A phenylalanine on a target helix, with a proline and a methionine beside it, marked the binding site on this bacterial SCP2 domain-containing protein. The starting binder was a helical minibinder of 91 residues. All structures and binding effects described here were predicted by computation, not measured in a laboratory.

Target sequence: MENNSETTMLGGQAIDAASVDPAEFAANVARASDEELAQAMSSELRGLILDEIFKRMQQHVRADRVRGVQAVIHWRIKGRPDGGVDEYQVVLENGQCTVSRELDREPRVAIELDGVDFLRLVTGGRSGPDLFMSGKLQVRGDLVFAAQVQGLFDIPKAA

Starting binder: NDGPALSSAELQELLKTPAGQELFFRVAQDVAGRLKGRSKAERRRAIREALSKPDSPEVRRALSKMEPSRLKELERVYQRLLRRAKRRARQ

Here is the predicted structure of the unmutated complex.
Amino acid sequence: MENNSETTMLGGQAIDAASVDPAEFAANVARASDEELAQAMSSELRGLILDEIFKRMQQHVRADRVRGVQAVIHWRIKGRPDGGVDEYQVVLENGQCTVSRELDREPRVAIELDGVDFLRLVTGGRSGPDLFMSGKLQVRGDLVFAAQVQGLFDIPKAA
Amino acid sequence: NDGPALSSAELQELLKTPAGQELFFRVAQDVAGRLKGRSKAERRRAIREALSKPDSPEVRRALSKMEPSRLKELERVYQRLLRRAKRRARQ
């Protein structure tokens, strides 16, 4: 079979996230150190990793749970190597979830955290309250809505 | 109103559950409105204090807004943690 010595950390192999199922991705994140995740989030692969996560968020929304929900969520992922921020807009309306990099709608809630904390959050390594209480996750707007919406997406956790 | 406060470890366990996280953010929103103008650290401390006491006004207000299915889930977790807290307080 194959030898997997080249993929011992997320940073060097994040580009294959599209070919790796979500549970395997979550396991890779869980095994990686914060330093390894920071290297991935400061590399040229950062944008591909983030795009894939948000694409999966759109694909795995629970349609039965978003029926009747009308809201715009802005995600601001800090820590770009150039000092900037990667921004994503998640729109919930008409039973659908649409993700884009254009922030052209007014948000009901805006959520901000760095890339490493974001990876831990979406794979179950850190909870929203933990990140909020440590000051690593900042929320403007409707905090309760953000918490209610979090349960509308399946975020796989490593077995 | 007579039960002991939850410890930091008990609060961490509560916050691992979806219902506990909803309770947390409902309390956080309540505190943000009531303590407008206070520092972020002061508001975070107020959140921790409120959540540690299940009969606090903030928790009561938050619970009154939660859906029944979430309340049922939360009740199971809270009862387990409160029994641990009561055992701890007797010692």

The target's Phe132, Pro129 and Met133 formed a hydrophobic surface that continued to Leu143, Val144 and Ala147. From the binder's second helix, Phe24 covered the first group and Phe25 bridged the two. Binder Leu15 and Gln21 leaned on Pro129, Arg26 and Gln29 reached Val144, and Arg44 and Arg48 met Met133 from the third helix. This design was the current lead at the outset, and each mutant was made from the lead of the moment.

The first mutant, Q29F with R44N, scored far below the starting design. Binder Gln29 had hydrogen-bonded to the backbone of target Leu143, and Arg44 to that of Met133. A phenylalanine side chain cannot make such a bond and asparagine has a shorter reach than arginine, so either replacement may have removed an anchor. The mutant could not be placed reliably on the target.

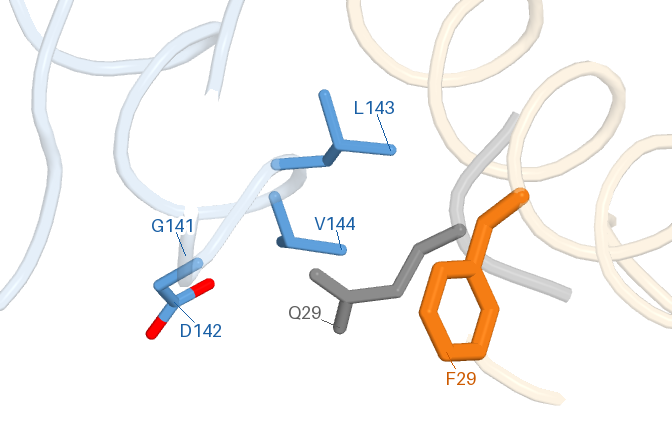
Q29F near target Gly141, Asp142, Leu143 and Val144, with the old side chain in gray, the new one in orange and target residues in blue. Here and below, any dashes link polar atoms that lie close in one sampled model; the text follows the consensus of the predictions, so the two can differ.

With Q21R, F25M, R26K and R44Q, the modelled interface deteriorated sharply. The ring of binder Phe25 had stretched from target Gly128 and Pro129 across Phe132 to Leu143 and Ala147. Flexible methionine may have filled that space less well, but the residues facing Pro129, Val144 and Met133 changed too, and no dependable complex emerged to separate their effects.

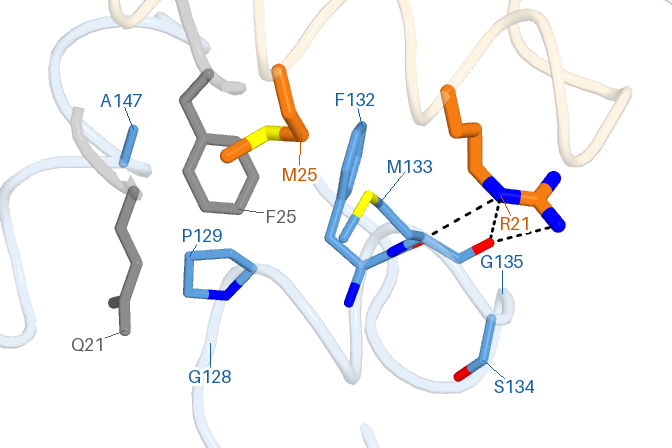
F25M and Q21R, with target residues including Pro129, Phe132, Met133 and Ala147.

Pairing F25L with E49K gave a poorer predicted binder. Binder Glu49, on the third helix, had no lasting contact with the target, which made the smaller side chain at position 25 the more obvious suspect. The charge reversal could still have acted indirectly, and the new side chains' positions were uncertain.

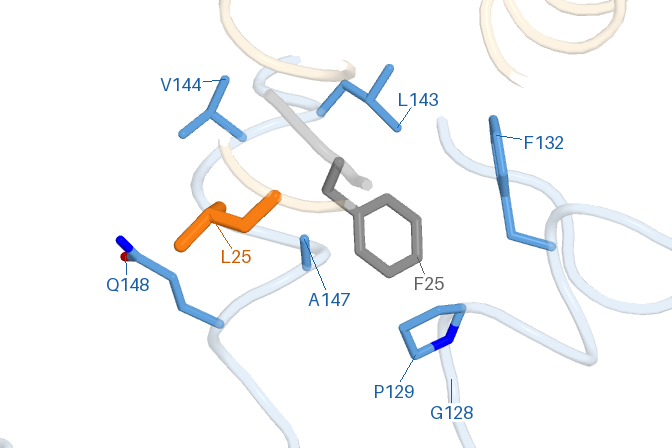
F25L among target Pro129, Phe132, Leu143, Val144 and Ala147.

The replacements Q12E, Q21D, R26K and K40R made the modelled interaction much weaker. Binder Gln12 had grazed target Asp130, while Gln21 rested on Pro129. Placing one carboxylate near another, and a further one against a nonpolar ring, could have been costly, although there was no trustworthy bound structure in which to check this.

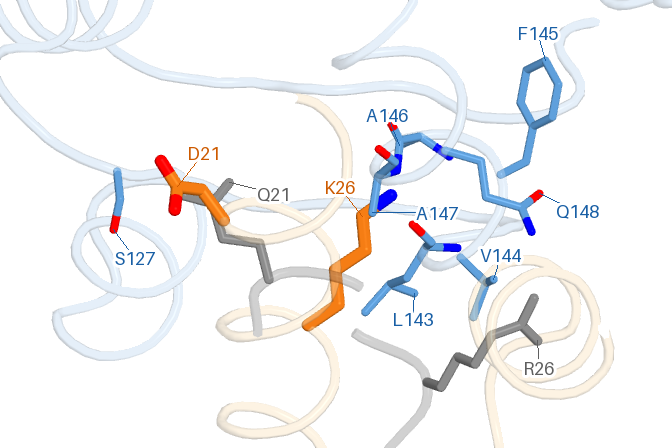
Q21D and R26K overlaid on the earlier design's pose, near target Ser127, Leu143, Val144 and Ala147.

A mutant carrying Q12S, L15I, F25L and R44Y scored far below the current lead. It reshaped binder positions 15 and 25, both of which had lain against target Pro129, and removed the arginine bonded to the Met133 backbone. Its binding arrangement was unresolved, so the loss could not be traced to any one replacement.

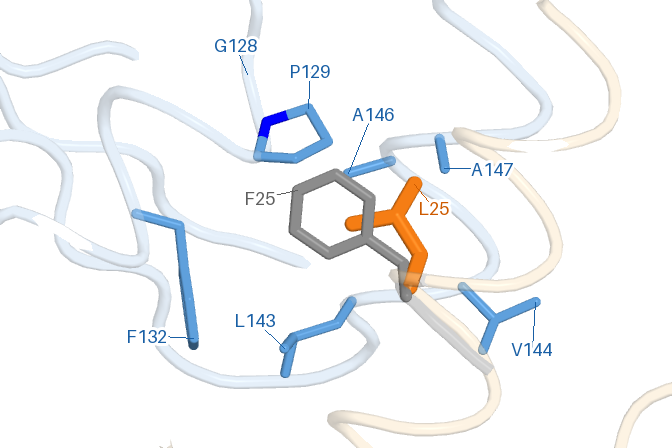
F25L superimposed on the earlier design's pose, with target Pro129, Phe132, Leu143 and Ala147.

Combining Q12M, F24L, R26V and R48K produced a much poorer predicted binder. Binder Phe24 had sat against target Pro129, Phe132 and Met133, all good partners for an aromatic face, which leucine lacks. Shortening the binder side chains beside Val144 and Met133 may also have mattered, but the mutant had no well-defined placement.

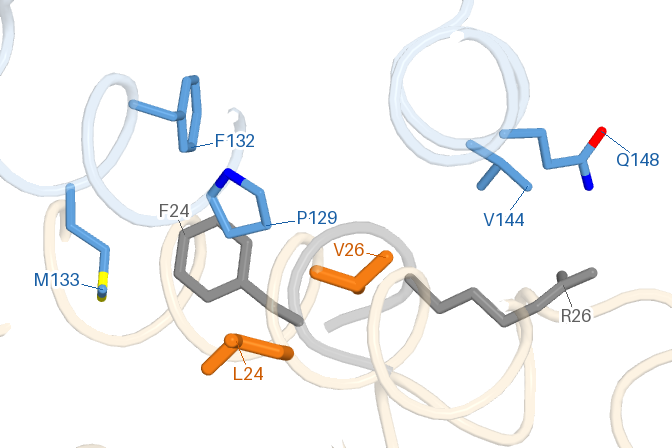
F24L and R26V beside target Pro129, Phe132, Met133, Val144 and Gln148.

After F24Y and K40F, the modelled interface deteriorated badly. Tyrosine kept the ring at binder position 24 but added a hydroxyl, which may have been hard to accommodate among nonpolar neighbors. Binder Lys40 had only brushed target Gln138, a polar partner with little to offer phenylalanine. No reliable new contacts were available to test either explanation.

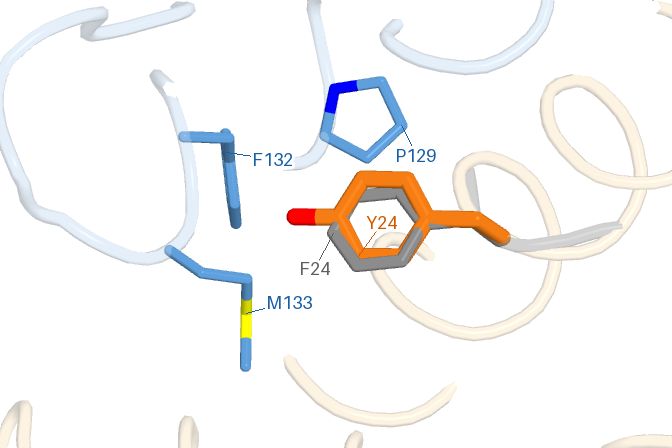
F24Y laid onto the earlier design's pose, next to target Pro129, Phe132 and Met133.

The mutant with L15F and K40S scored far above the current lead. On the binder's first helix, Phe15 lay against target Pro129 as leucine had, while Ser40 on the third helix gave up lysine's glancing contact with Gln138. An aromatic ring can stack well on proline, and removing a long, charged side chain may have eased the third helix's approach. The contacts changed too little to explain so large a gain, however. Both replacements were carried forward in the new lead.

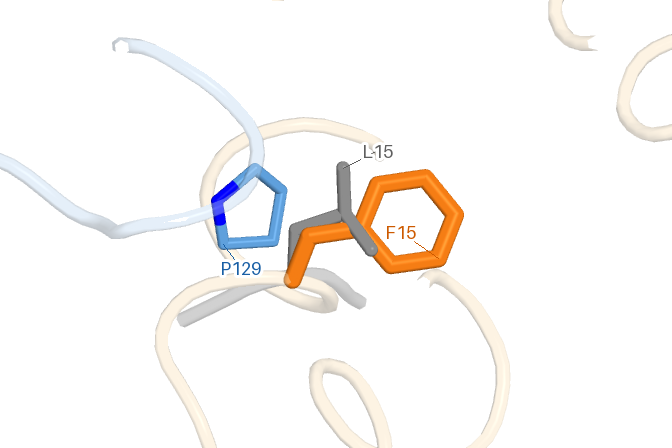
L15F beside target Pro129.

Introducing F15M, F25R, R26Y and A28M left the modelled interaction far weaker. The binder shifted, with Met15 reaching target Pro129, Asp130 and Met133, and Met28 trading alanine's contact with Phe132 for Leu143, Val144 and Ala147. Arg25 only skimmed Ala147, Tyr26 let go of Val144, and binder Gln29 and Ile47 lost Leu143 and Met133, respectively. New contacts from binder Arg44 and Arg48 did not compensate. A charge facing the hydrophobic surface from position 25 was one plausible cause.

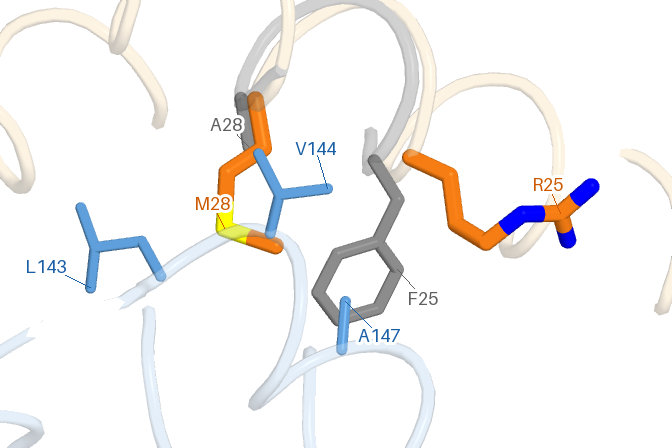
F25R and A28M near target Leu143, Val144 and Ala147, with the old binder laid onto the new pose.

K16E, F24M, F25L and I47M together yielded a far poorer predicted binder. Both phenylalanines of the binder's second helix were gone, as was Ile47, which had nestled against target Phe132 and Met133. Binder Lys16 had been at the fringe, near target Gly125 and Ser127. So much change in the hydrophobic center may explain why no convincing complex was predicted.

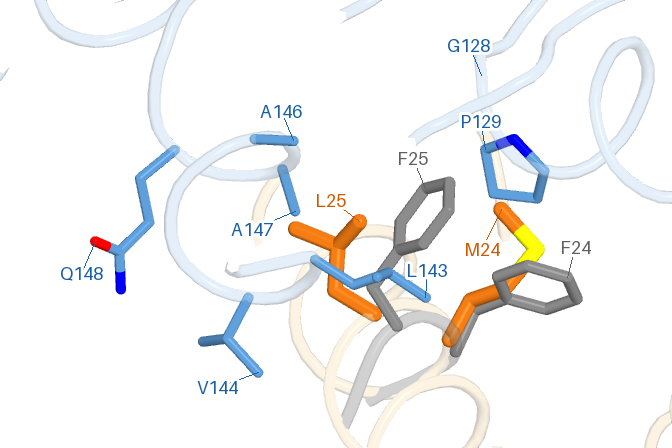
F25L and F24M overlaid on the earlier design's pose, with target Pro129, Leu143, Val144 and Ala147.

With S8P, F15L, P18E and F25I, the modelled interface improved. The binder settled into a different position, where Ile25 retained only target Ala147 from phenylalanine's broad footprint and Phe24 extended to Leu143 and Ala147. The restored Leu15 touched Pro129, Asp130 and Met133 and hydrogen-bonded through its backbone to target Ser127, which Gln21 now also reached. Binder Arg26 left Val144, Ala28 left Phe132, and Gln29 lost its bond to the Leu143 backbone. Neither the old nor the new residues at binder positions 8 and 18 engaged the target consistently. Phe24 appeared to take over part of Phe25's role, though no single replacement could be credited. All four were kept, alongside Ser40, and this mutant became the current lead.

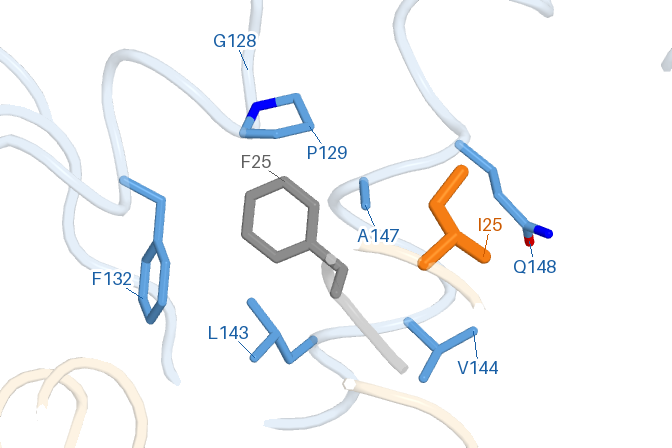
F25I among target Pro129, Phe132, Leu143, Val144 and Ala147.

The R43T and R48Q mutant scored far below this lead. Arg43, on the binder's third helix, had hydrogen-bonded to the backbone of target Val139 and Gly141 while lying along Leu143. Threonine hardly reached Leu143 and made none of those bonds, and binder Gln21, Phe24 and Ser40 also lost contacts. Since Gln48 still met Met133, position 43 seemed the likelier source of the loss.

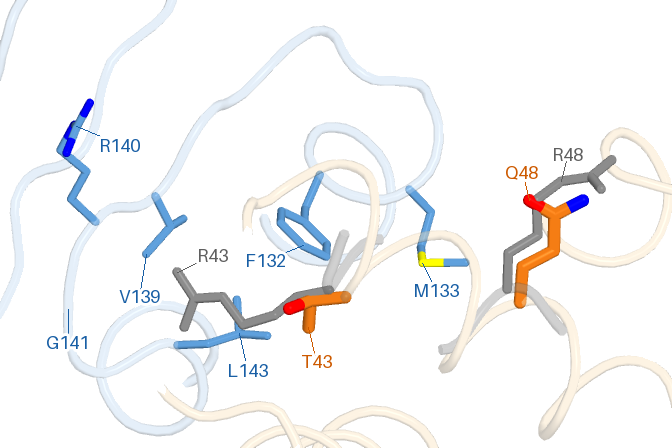
R43T and R48Q with target Met133, Val139, Gly141 and Leu143.

Under R43K and R44E, the modelled interaction became much weaker. Binder Lys43 kept the positive charge but had no stable hold on the target, suggesting that arginine's branched hydrogen-bonding group mattered. Arg44 had bonded to target Gln138 and the backbone of Phe132 and Leu137, and had rested against Phe132, Met133 and Gly135. Glutamate, which cannot donate hydrogen bonds to backbone carbonyls, kept only the packing with Phe132. Binder Ser40 also lost the contacts it had by then formed with Gln138 and the Val139 backbone.

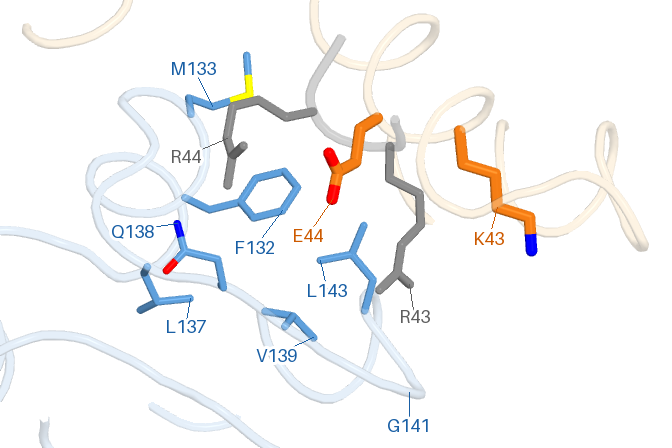
R44E and R43K near target Phe132, Leu137, Gln138, Val139 and Gly141.

Q29R combined with R44F made a much poorer predicted binder. Binder Arg29 touched target Val144 just as glutamine had. Phe44 stayed against Phe132 and Met133 but gave up arginine's hydrogen bonds, and binder Ser40 again disengaged from the target strand. Hydrophobic contact alone at position 44 was probably insufficient.

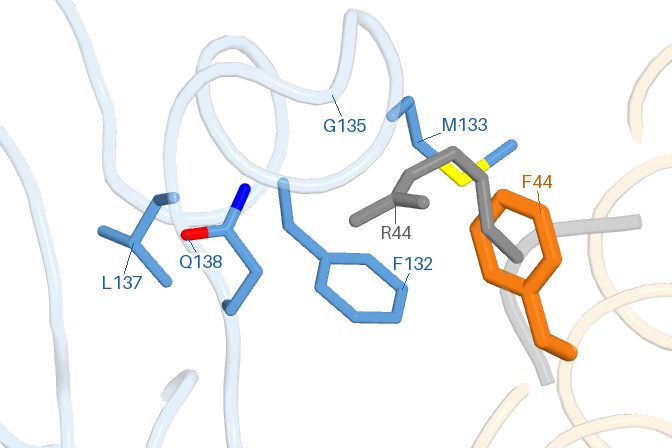
R44F beside target Phe132, Met133, Gly135, Leu137 and Gln138.

When A28F and I47L were introduced, the modelled interface deteriorated greatly. Binder Phe28 pressed on target Leu143 and Val144, which alanine had scarcely reached, and Leu47 preserved the contact with Met133. Yet binder Phe24 lost Leu143, and Gln21 came away from Ser127 and Pro129. The added bulk may have propped the second helix away from its other partners.

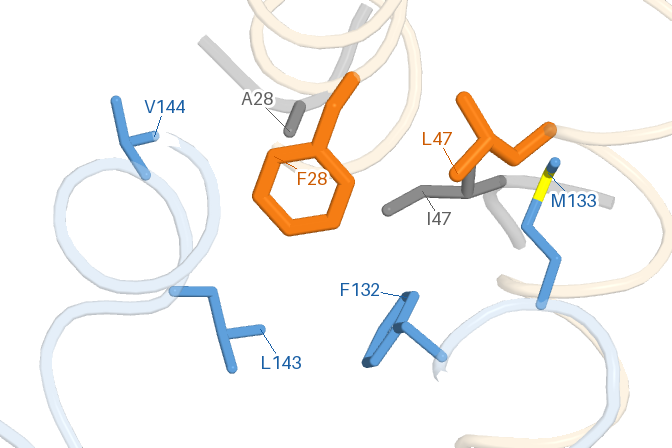
A28F and I47L with target Phe132, Met133, Leu143 and Val144.

A mutant bearing Q21A and F24Y scored far below the current lead. Binder Phe24 had spanned target Pro129, Phe132, Met133, Leu143 and Ala147, where a hydroxyl would probably lack a partner. Alanine also removed most of the side chain that had met Ser127 and Pro129. As with the earlier Tyr24 mutant, the binder's placement was uncertain, but neither case isolated the tyrosine.

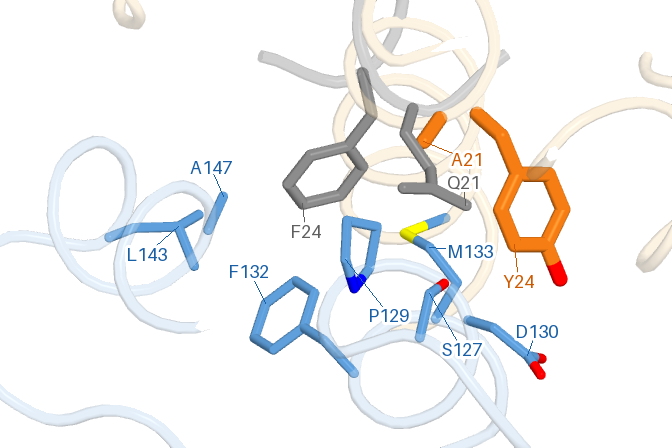
F24Y and Q21A superimposed on the earlier design's pose, near target Ser127, Pro129, Phe132, Met133 and Leu143.

With R44Q and R48Q, the modelled interaction got weaker. Both binder glutamines stayed against target Met133, and Gln44 also touched Phe132 and hydrogen-bonded to the Met133 backbone. Arginine's bonds to Phe132, Leu137 and Gln138 were lost. Retaining a backbone bond may have softened the decline relative to the Glu44 and Phe44 mutants, although their accompanying replacements differed.

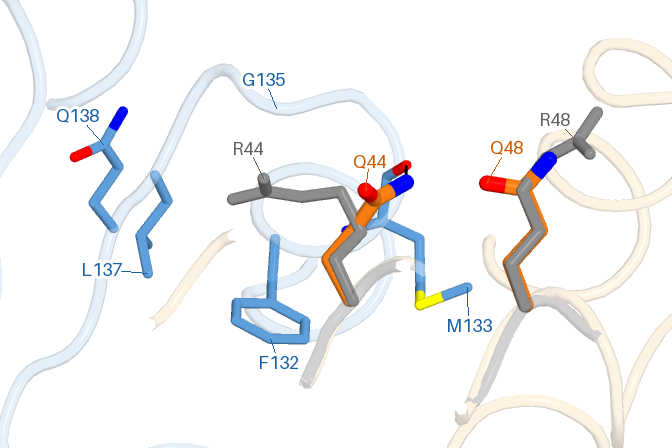
R44Q and R48Q beside target Phe132, Met133, Gly135, Leu137 and Gln138.

The best design overall was the lead produced by S8P, F15L, P18E and F25I. Because position 15 had returned to leucine, it differed from the start by S8P, P18E, F25I and K40S. It was a far better predicted binder than the starting design, and its interface was modelled with confidence.

Final binder: NDGPALSPAELQELLKTEAGQELFIRVAQDVAGRLKGRSSAERRRAIREALSKPDSPEVRRALSKMEPSRLKELERVYQRLLRRAKRRARQ

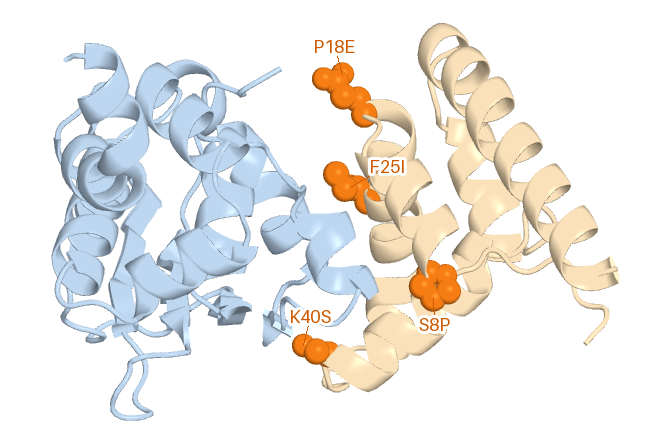
The whole final complex, with the target in pale blue, the binder in pale orange and the side chains that differ from the start as orange spheres.

The predictions favored a binder that covered the target's hydrophobic surface and hydrogen-bonded to the backbone beside it. The covering came from phenylalanine at binder position 24, spanning Pro129, Phe132, Met133, Leu143 and Ala147, with support from nonpolar Leu15, Ile25 and Ile47 and from Gln21, Gln29 and Arg48 around the edge. The bonding came chiefly from arginines at binder positions 43 and 44, which reached the target backbone at Phe132, Leu137, Val139 and Gly141, and from a small polar serine at 40.

Since every mutant combined replacements, preferences at single positions remained inferences. Within that limit, the predictions favored keeping position 25 hydrophobic, though not necessarily aromatic, and avoiding bulk at 28, a hydroxyl or the loss of the ring at 24, and shorter, acidic or aromatic substitutes for the arginines at 43 and 44.